# Mutating a nanobody against a Streptomyces Ig-like domain-containing protein

Target, from an Ig-like domain-containing protein of Streptomyces capillispiralis: MRGVSASGVRAAVLARGTAWGSEVTLELSGVRGPLECTLTAVTSGGAREALLKWKVPAQGWGVPGSSKERLVTMTGTSVTPEDITGYIIATTAGKTLLTLDRADSPG

Starting binder, a 117-residue nanobody (VHH): QVQLQESGGGLVQAGGSLRLSCKASGITVRNYLMTWYRQAPGKERELVALITEKGKINTVDSVKGRFTISRDNVQNTVYLEMNNLKPEDTAVYYCNAFLWSIFRGYWGQGTQVTVSS

Predicted complex (target, then binder):
Amino acid sequence: MRGVSASGVRAAVLARGTAWGSEVTLELSGVRGPLECTLTAVTSGGAREALLKWKVPAQGWGVPGSSKERLVTMTGTSVTPEDITGYIIATTAGKTLLTLDRADSPG
Amino acid sequence: QVQLQESGGGLVQAGGSLRLSCKASGITVRNYLMTWYRQAPGKERELVALITEKGKINTVDSVKGRFTISRDNVQNTVYLEMNNLKPEDTAVYYCNAFLWSIFRGYWGQGTQVTVSS
């Protein structure tokens, strides 16, 4: 799943199936800090599963004036890839930065 | 190697128009997420408009109806047409080219737009 927000936040999230669930890889750009963000999976039943939390440095990633192009990080979940219908990238203060939906993703 | 060259900035009176160009070399703009950003003195950089590799366009509300992004794949150039310019549009405007397959972006040097009242 990949998308860009109207504010220019760009993300790609890949869920790869494993014997125990999914390996989830996040690539993120277009975010300036300082702030703290979360990645949450949305499942087919509408449930949300917290996957990752990270700090965004003041210079940010993939924004003018930053020396850093992107965040690349990964985690695991017991949720299978087919049960994940979307992702939410938000600040810990509760502001949604980008929503990814399987219906909006190519392929 | 990869270069983005912004041009078309300058001084214009309020209500006027400008067209910014972002000419690319070393990449094919058709395959890239192309974005215009701007930064006013003492302010955060902000997105103005983007066009995706699939041709989807988003513009921020503050310039919607006044600014239009477009792409010319023959000239390998992206444009920002700015109409009904206001003093608050005064900023350095930057072009960015982003490729999803390698999750990497490239920046231009910027072009100054100054709108006098």

All structures and binding outcomes here are computed, not measured. Numbering runs sequentially along each chain rather than by an antibody scheme.

The site is a set of target strands with neighboring loops. In the binder's CDR3, Asn96, Phe98, Trp100 and Phe103 all meet target Arg10. Binder Leu33 and Leu50 rest on target Val4, binder Glu53 pairs with target Arg2, and the framework's Arg45 and Trp107 lie against target Pro64. Every mutation is in the binder, and each mutant is made from the working design, the best sequence so far.

## Gly105→Arg

Gly105 in CDR3 only grazes target Glu69. With arginine in its place, the binder's hold is predicted to loosen sharply, so the starting design stays. No reliable pose emerges. Arginine could in principle pair with Glu69, but its bulk and charge may be unwelcome near target Arg10.

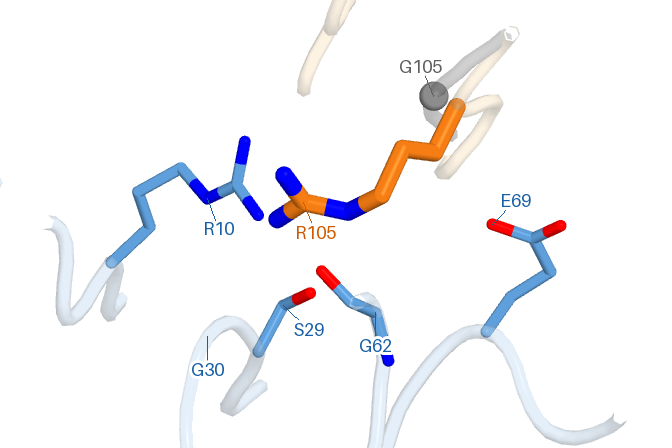
Gly105→Arg laid onto the earlier pose, with the old residue gray, the new one orange, and target residues including Arg10 and Glu69 blue. Only one of the repeated predictions is pictured each time, with dashes for its possible hydrogen bonds; some don't hold up in repeat predictions, and the text doesn't count them.

## Trp100→Asp and Gly105→Thr

Trp100 lies across target Arg2, Gly3 and Arg10, while Gly105 sits by target Glu69. Of the two sequences, the working design is the better predicted binder. The mutant cannot be placed with confidence. Losing the broad indole ring is a plausible cost, but the mutations cannot be judged separately.

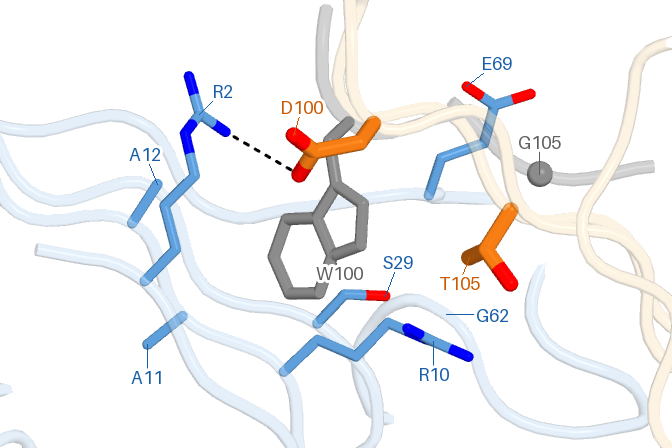
Trp100→Asp and Gly105→Thr with target Arg2, Arg10 and Glu69.

## Trp100→Ile and Phe103→Ile

Both aromatics become a smaller, branched residue. Trp100 covers the target's Arg2 region, and Phe103 nestles among target Arg10, Ala11, Ala12, Glu27, Leu28, Ser29 and Arg70. The mutant likely ranks far below the working design. Its pose is unresolved, suggesting that hydrophobicity alone cannot replace this pair of rings.

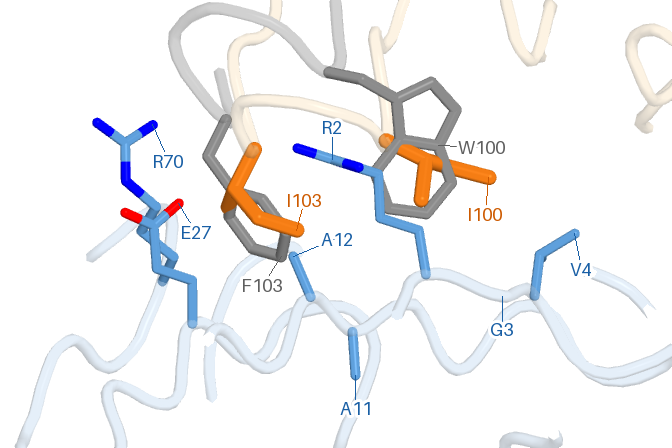
Trp100→Ile and Phe103→Ile with target Arg2, Ala12, Glu27 and Arg70.

## Glu53→Arg

This reverses the charge of a CDR2 residue that forms a salt bridge with target Arg2. The sequence containing Arg53 is predicted to bind more tightly and becomes the working design.

Arg53 itself finds no consistent partner. The gains appear in the framework: Tyr37 and Glu44 settle against target Ser7, and Arg45 hydrogen-bonds to the backbone of target Gly30. Giving up the salt bridge may let the nanobody seat itself differently.

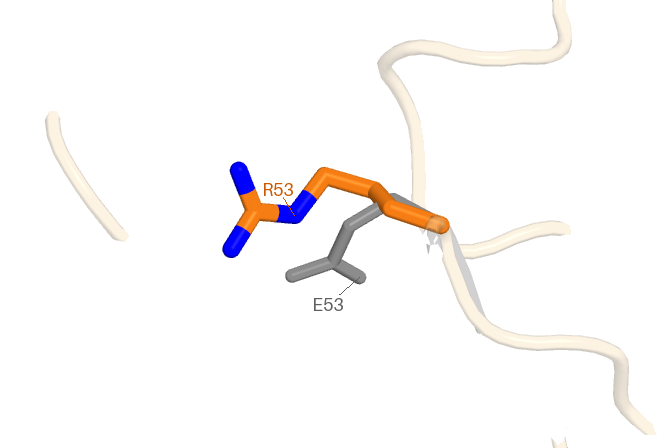
Glu53→Arg, with the old binder laid onto the new pose and no target residue near enough to draw.

## Leu50→His

Leu50 in CDR2 initially touched target Val4 but has no lasting contact in the working design. Provided histidine is present, the hold on the target is expected to tighten, and His50 is carried forward with Arg53. The more polar ring also lacks a steady partner in this model, so the contacts do not explain the gain.

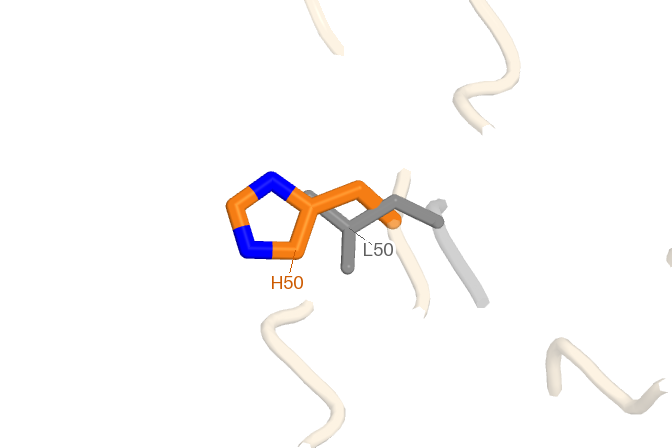
Leu50→His, with no target residue near enough to draw.

## Arg53→Glu and Trp100→Tyr

Arg53, which has no steady partner, reverts to glutamate, and a smaller ring replaces Trp100 over target Arg2, Gly3 and Arg10. Of the two designs, the working one is predicted to bind far better.

Glu53 does not recover its salt bridge. Tyr100 touches Arg2 and hydrogen-bonds to the Gly3 backbone but does not pack against Arg10. Either mutation could contribute to the loss.

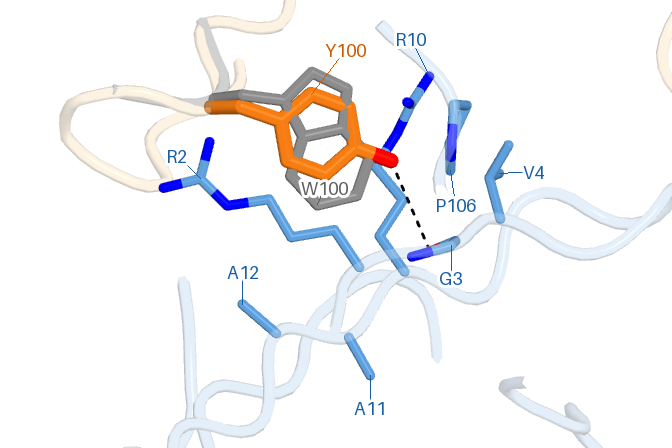
Trp100→Tyr with target Arg2, Gly3 and Arg10.

## Phe98→Tyr and Phe103→Ser

Phe98, against target Arg10, gains a hydroxyl, while Phe103 loses the ring that lies by target Ala11 and Leu28. With both mutations, the binder likely falls far below the working design. No dependable pose is found. Serine probably leaves much of that surface uncovered, though the effect of Tyr98 is unknown.

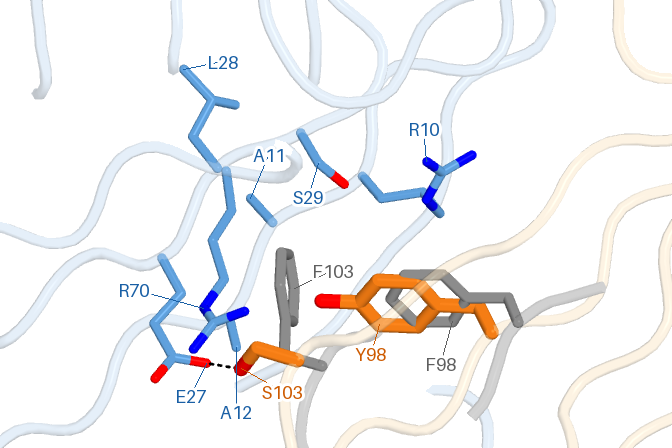
Phe98→Tyr and Phe103→Ser with target Arg10, Ala11 and Leu28.

## Gly105→Gln

Gly105 has no steady contact in the working design. The sequence containing Gln105 is predicted to bind more loosely and is set aside.

The glutamine hydrogen-bonds to target Arg10 and Ser29 and to the backbones of target Gly8 and Gly62, and also leans on Arg10. However, binder Asn96 loses its bond to Arg10, binder Trp100 trades Arg10 for target Ala11, and binder Arg45 releases target Gly30. The new bonds seem not to repay those displaced.

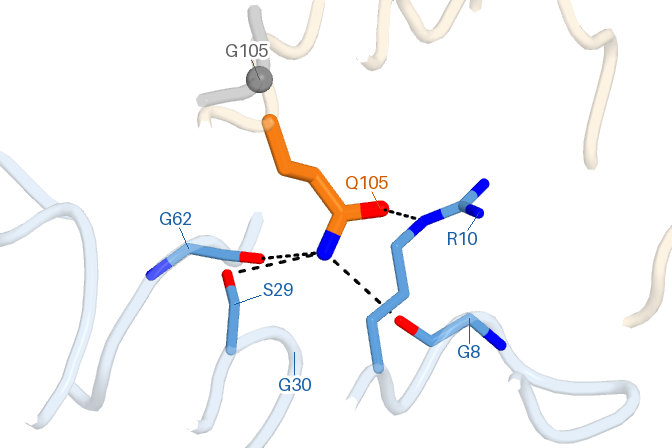
Gly105→Gln with target Gly8, Arg10, Ser29 and Gly62.

## Phe103→Asn

Phe103 spans the target strand segments Arg10 to Ala12 and Glu27 to Ser29. With asparagine there, the predicted hold loosens greatly, and phenylalanine stays. The mutant has no trustworthy pose. A short polar amide presumably cannot cover both strands as the ring does.

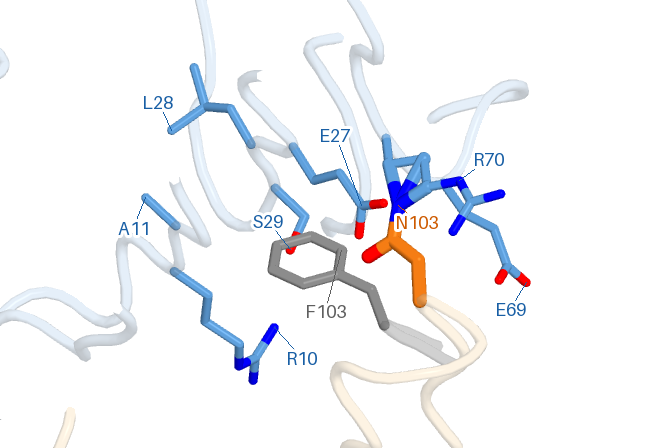
Phe103→Asn with target Arg10, Glu27 and Ser29.

## Phe103→Tyr

This adds only a hydroxyl to the ring lodged by target Ala12, Glu27 and Arg70. Between this mutant and the working design, the prediction strongly favors the working design. The mutant's placement is uncertain. Aromatic character is apparently not enough, perhaps because the hydroxyl lacks room or a bonding partner.

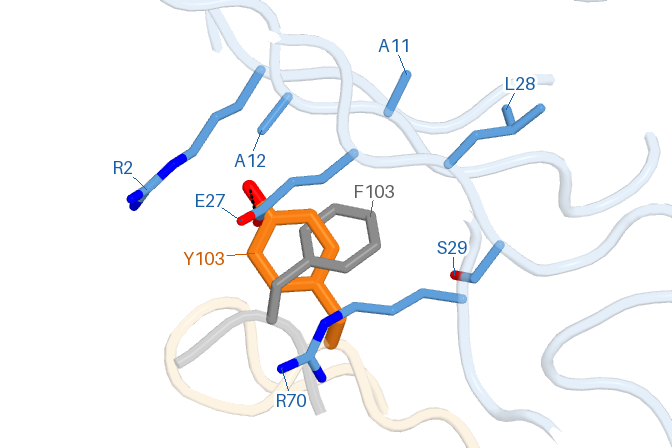
Phe103→Tyr with target Ala12, Glu27 and Arg70.

## Phe103→Ile

Isoleucine replaces the ring over target Ala11 and Ala12, this time with binder Trp100 intact. The binder likely ranks far beneath the working design. No convincing pose results. A side chain that branches close to the backbone probably lacks the ring's reach and flat face.

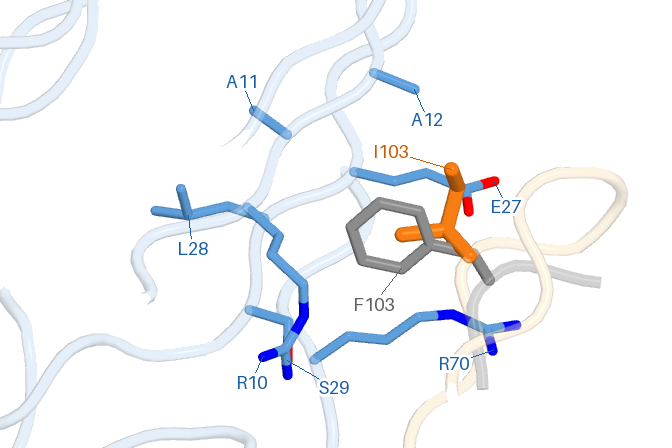
Phe103→Ile with target Ala11, Ala12 and Leu28.

## Trp100→Tyr

Tyrosine replaces the indole on target Arg2, Gly3 and Arg10, now with binder Arg53 retained. This sequence is predicted to bind much more loosely, so tryptophan stays.

Tyr100 touches target Arg2 and Pro106 and hydrogen-bonds to Arg10 and the Gly3 backbone. These bonds appear to be a poor exchange for a large ring lying against both arginines.

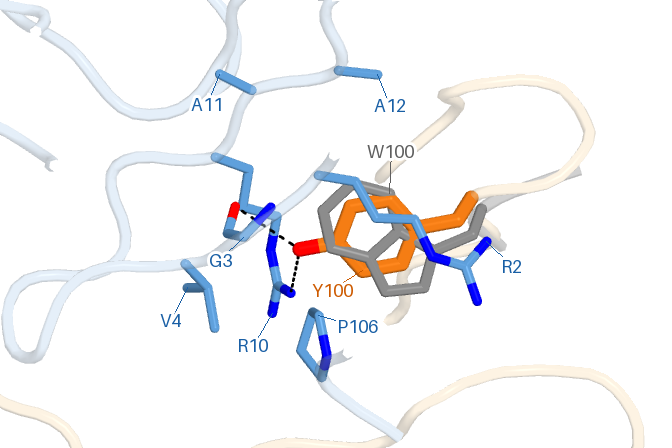
Trp100→Tyr with target Arg2, Gly3, Arg10 and Pro106.

## Asn96→Trp and Phe103→Glu

Asn96 hydrogen-bonds to target Arg10, and Phe103 reaches from there to target Glu27 and Arg70. Provided both mutations are present, the hold is expected to weaken severely, and neither is kept. Without a settled pose, crowding by the tryptophan and a negative charge beside Glu27 are both possible causes.

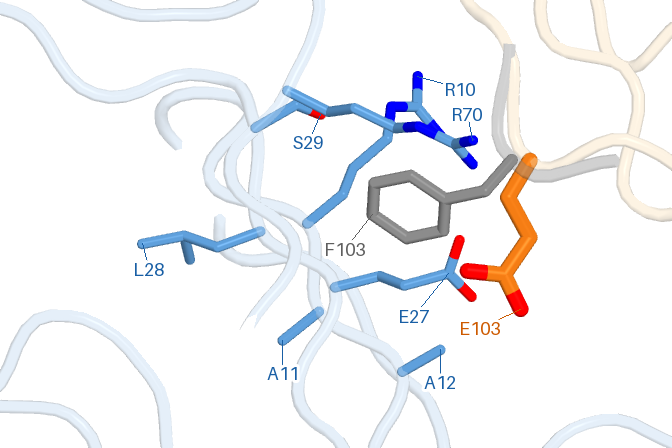
Phe103→Glu laid onto the earlier pose, with target Arg10, Glu27 and Arg70.

## Trp100→Gln

A flexible amide replaces the ring covering target Arg2, Gly3 and Arg10. Of the two, the better predicted binder is the working design.

Gln100 keeps only the Arg2 contact, and binder Asn96 loses its hydrogen bond to Arg10. The indole may therefore also help position that arginine for its other partners.

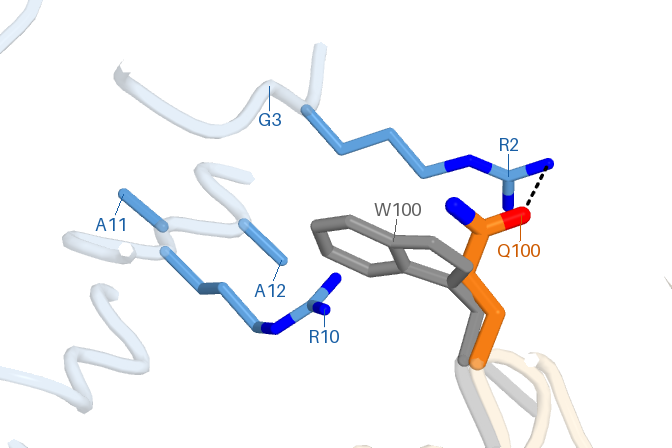
Trp100→Gln with target Arg2, Gly3 and Arg10.

## Leu33→Ile and Phe103→Arg

Leu33 in CDR1 just brushes target Arg10, while Phe103 sits between target Arg10 and Arg70. With these mutations, the binder likely ranks far below the working design. It has no clear pose. A positive charge between the arginines is a plausible cause, although Ile33 is not tested alone.

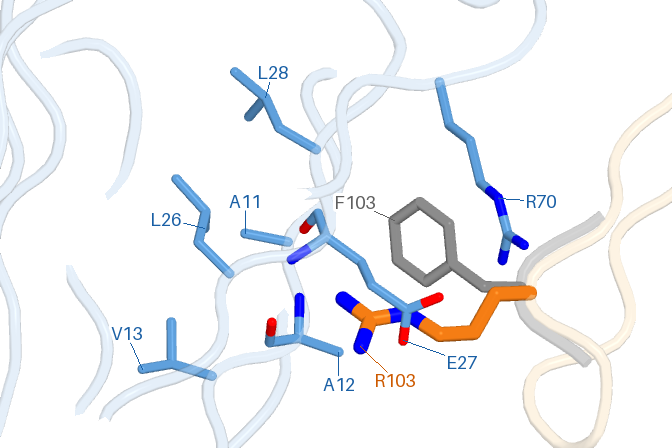
Phe103→Arg laid onto the earlier pose, with target Ala12, Glu27 and Arg70.

## Phe103→Met

Methionine puts a flexible nonpolar chain where the ring meets target Ala11, Leu28 and their neighbors. The resulting sequence is computed to bind far more loosely and is dropped. Its pose is indeterminate, and the site may need a rigid, flat shape.

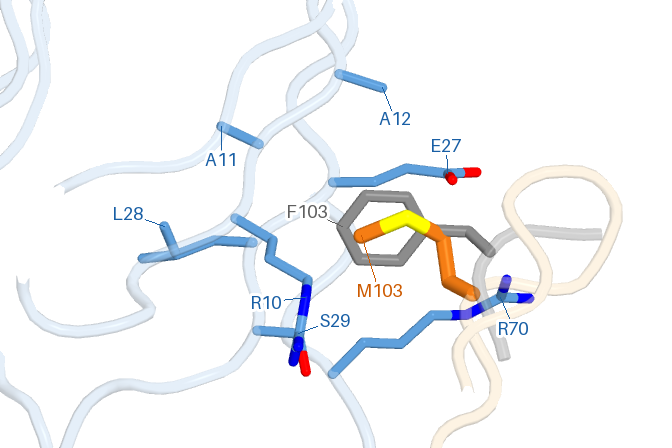
Phe103→Met with target Ala11, Leu28 and Ser29.

## Phe103→Leu

Leucine branches at the same carbon as the phenylalanine lying on target Ala12 and Glu27. With leucine present, the modelled hold slackens greatly, leaving the working design unchanged. Again no secure pose appears, consistent with a need for the whole phenyl ring.

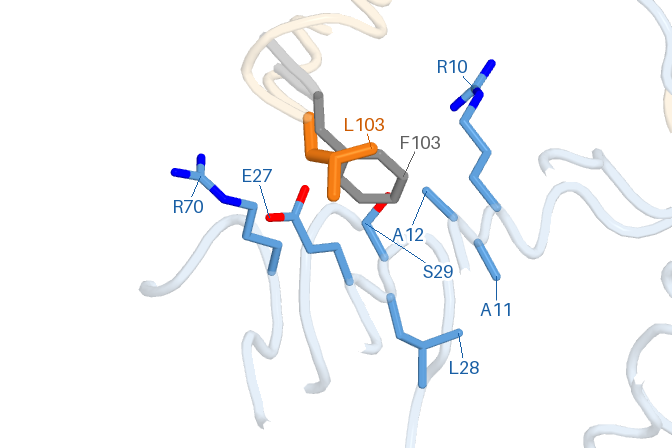
Phe103→Leu with target Ala12, Glu27 and Arg70.

## Asn96→Ala

Alanine removes the amide that hydrogen-bonds to target Arg10. Of the two sequences, the working design is by far the better predicted binder. The mutant cannot be reliably positioned, which suggests that this small polar residue helps organize CDR3 around the arginine.

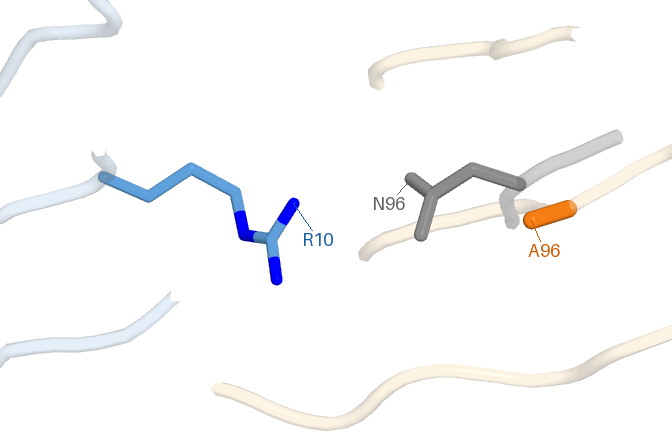
Asn96→Ala with target Arg10.

## Tyr32→Asn and Gly105→Gln

Neither Tyr32 in CDR1 nor Gly105 in CDR3 has a steady target contact. With both mutations, the binder likely ranks above the working design, and both are kept.

The pose shifts. Gln105 hydrogen-bonds to target Glu69 and the backbone of target Gly62, without engaging target Arg10. Binder Leu33 gains contact with target Val4 and Arg10, and binder Arg45 with target Pro64. Binder Tyr37 leaves target Ser7 and Gly8, and binder Glu44 loses a hydrogen bond to Ser7.

Since Gln105 alone was unfavorable, Asn32 makes the difference in this pairing, despite having no steady contact itself. Removing the bulky tyrosine may permit a pose that suits the glutamine. Asn32 alone is untested.

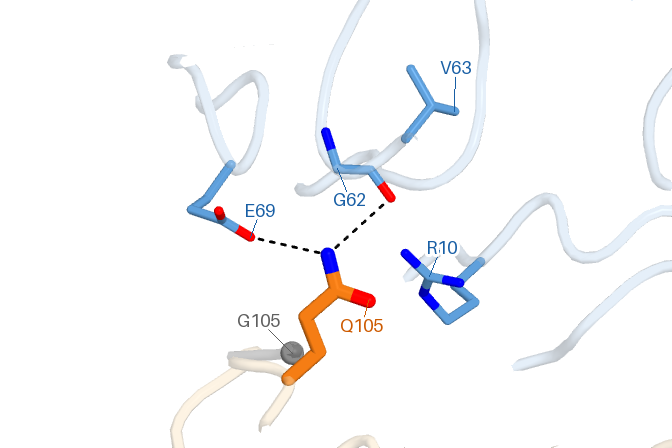
Gly105→Gln with target Arg10, Gly62 and Glu69.

## The final design

The best design carries Tyr32→Asn, Leu50→His, Glu53→Arg and Gly105→Gln, and is predicted to bind far better than the start.

Final sequence: QVQLQESGGGLVQAGGSLRLSCKASGITVRNNLMTWYRQAPGKERELVAHITRKGKINTVDSVKGRFTISRDNVQNTVYLEMNNLKPEDTAVYYCNAFLWSIFRQYWGQGTQVTVSS

In its confidently modelled interface, CDR2 is well engaged. His50 rests on target Val4 and Ala6, while Arg53, Lys54 and Asn58 hydrogen-bond to the target backbone: Arg53 at Pro106, Lys54 at Asp104 and Ser105, and Asn58 at Ala6.

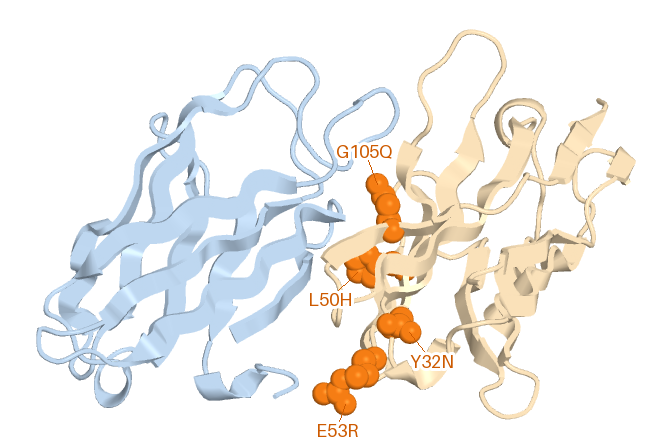
The final complex, with the target pale blue, the binder pale orange and the mutated side chains as orange spheres.

## What this target wants

The predictions favor an aromatic core in the binder's CDR3. Position 103 needs phenylalanine across the strands bearing target Ala11 and Leu28, as even tyrosine, leucine and methionine cost heavily. Position 100 favors tryptophan against target Arg2 and Arg10, with binder Phe98 also covering Arg10. Binder Asn96 is worth keeping, although its bond to Arg10 is not seen in the final model.

Around that core, the predictions favor histidine at binder position 50, arginine over glutamate at 53, and glutamine at 105 when paired with asparagine at 32. Framework Tyr37, Arg45 and Trp107 gather on target Pro64. The predictions argue against arginine at 105, against reshaping the rings at 100 and 103, and against adding hydrogen bonds at the expense of the packing on target Arg10.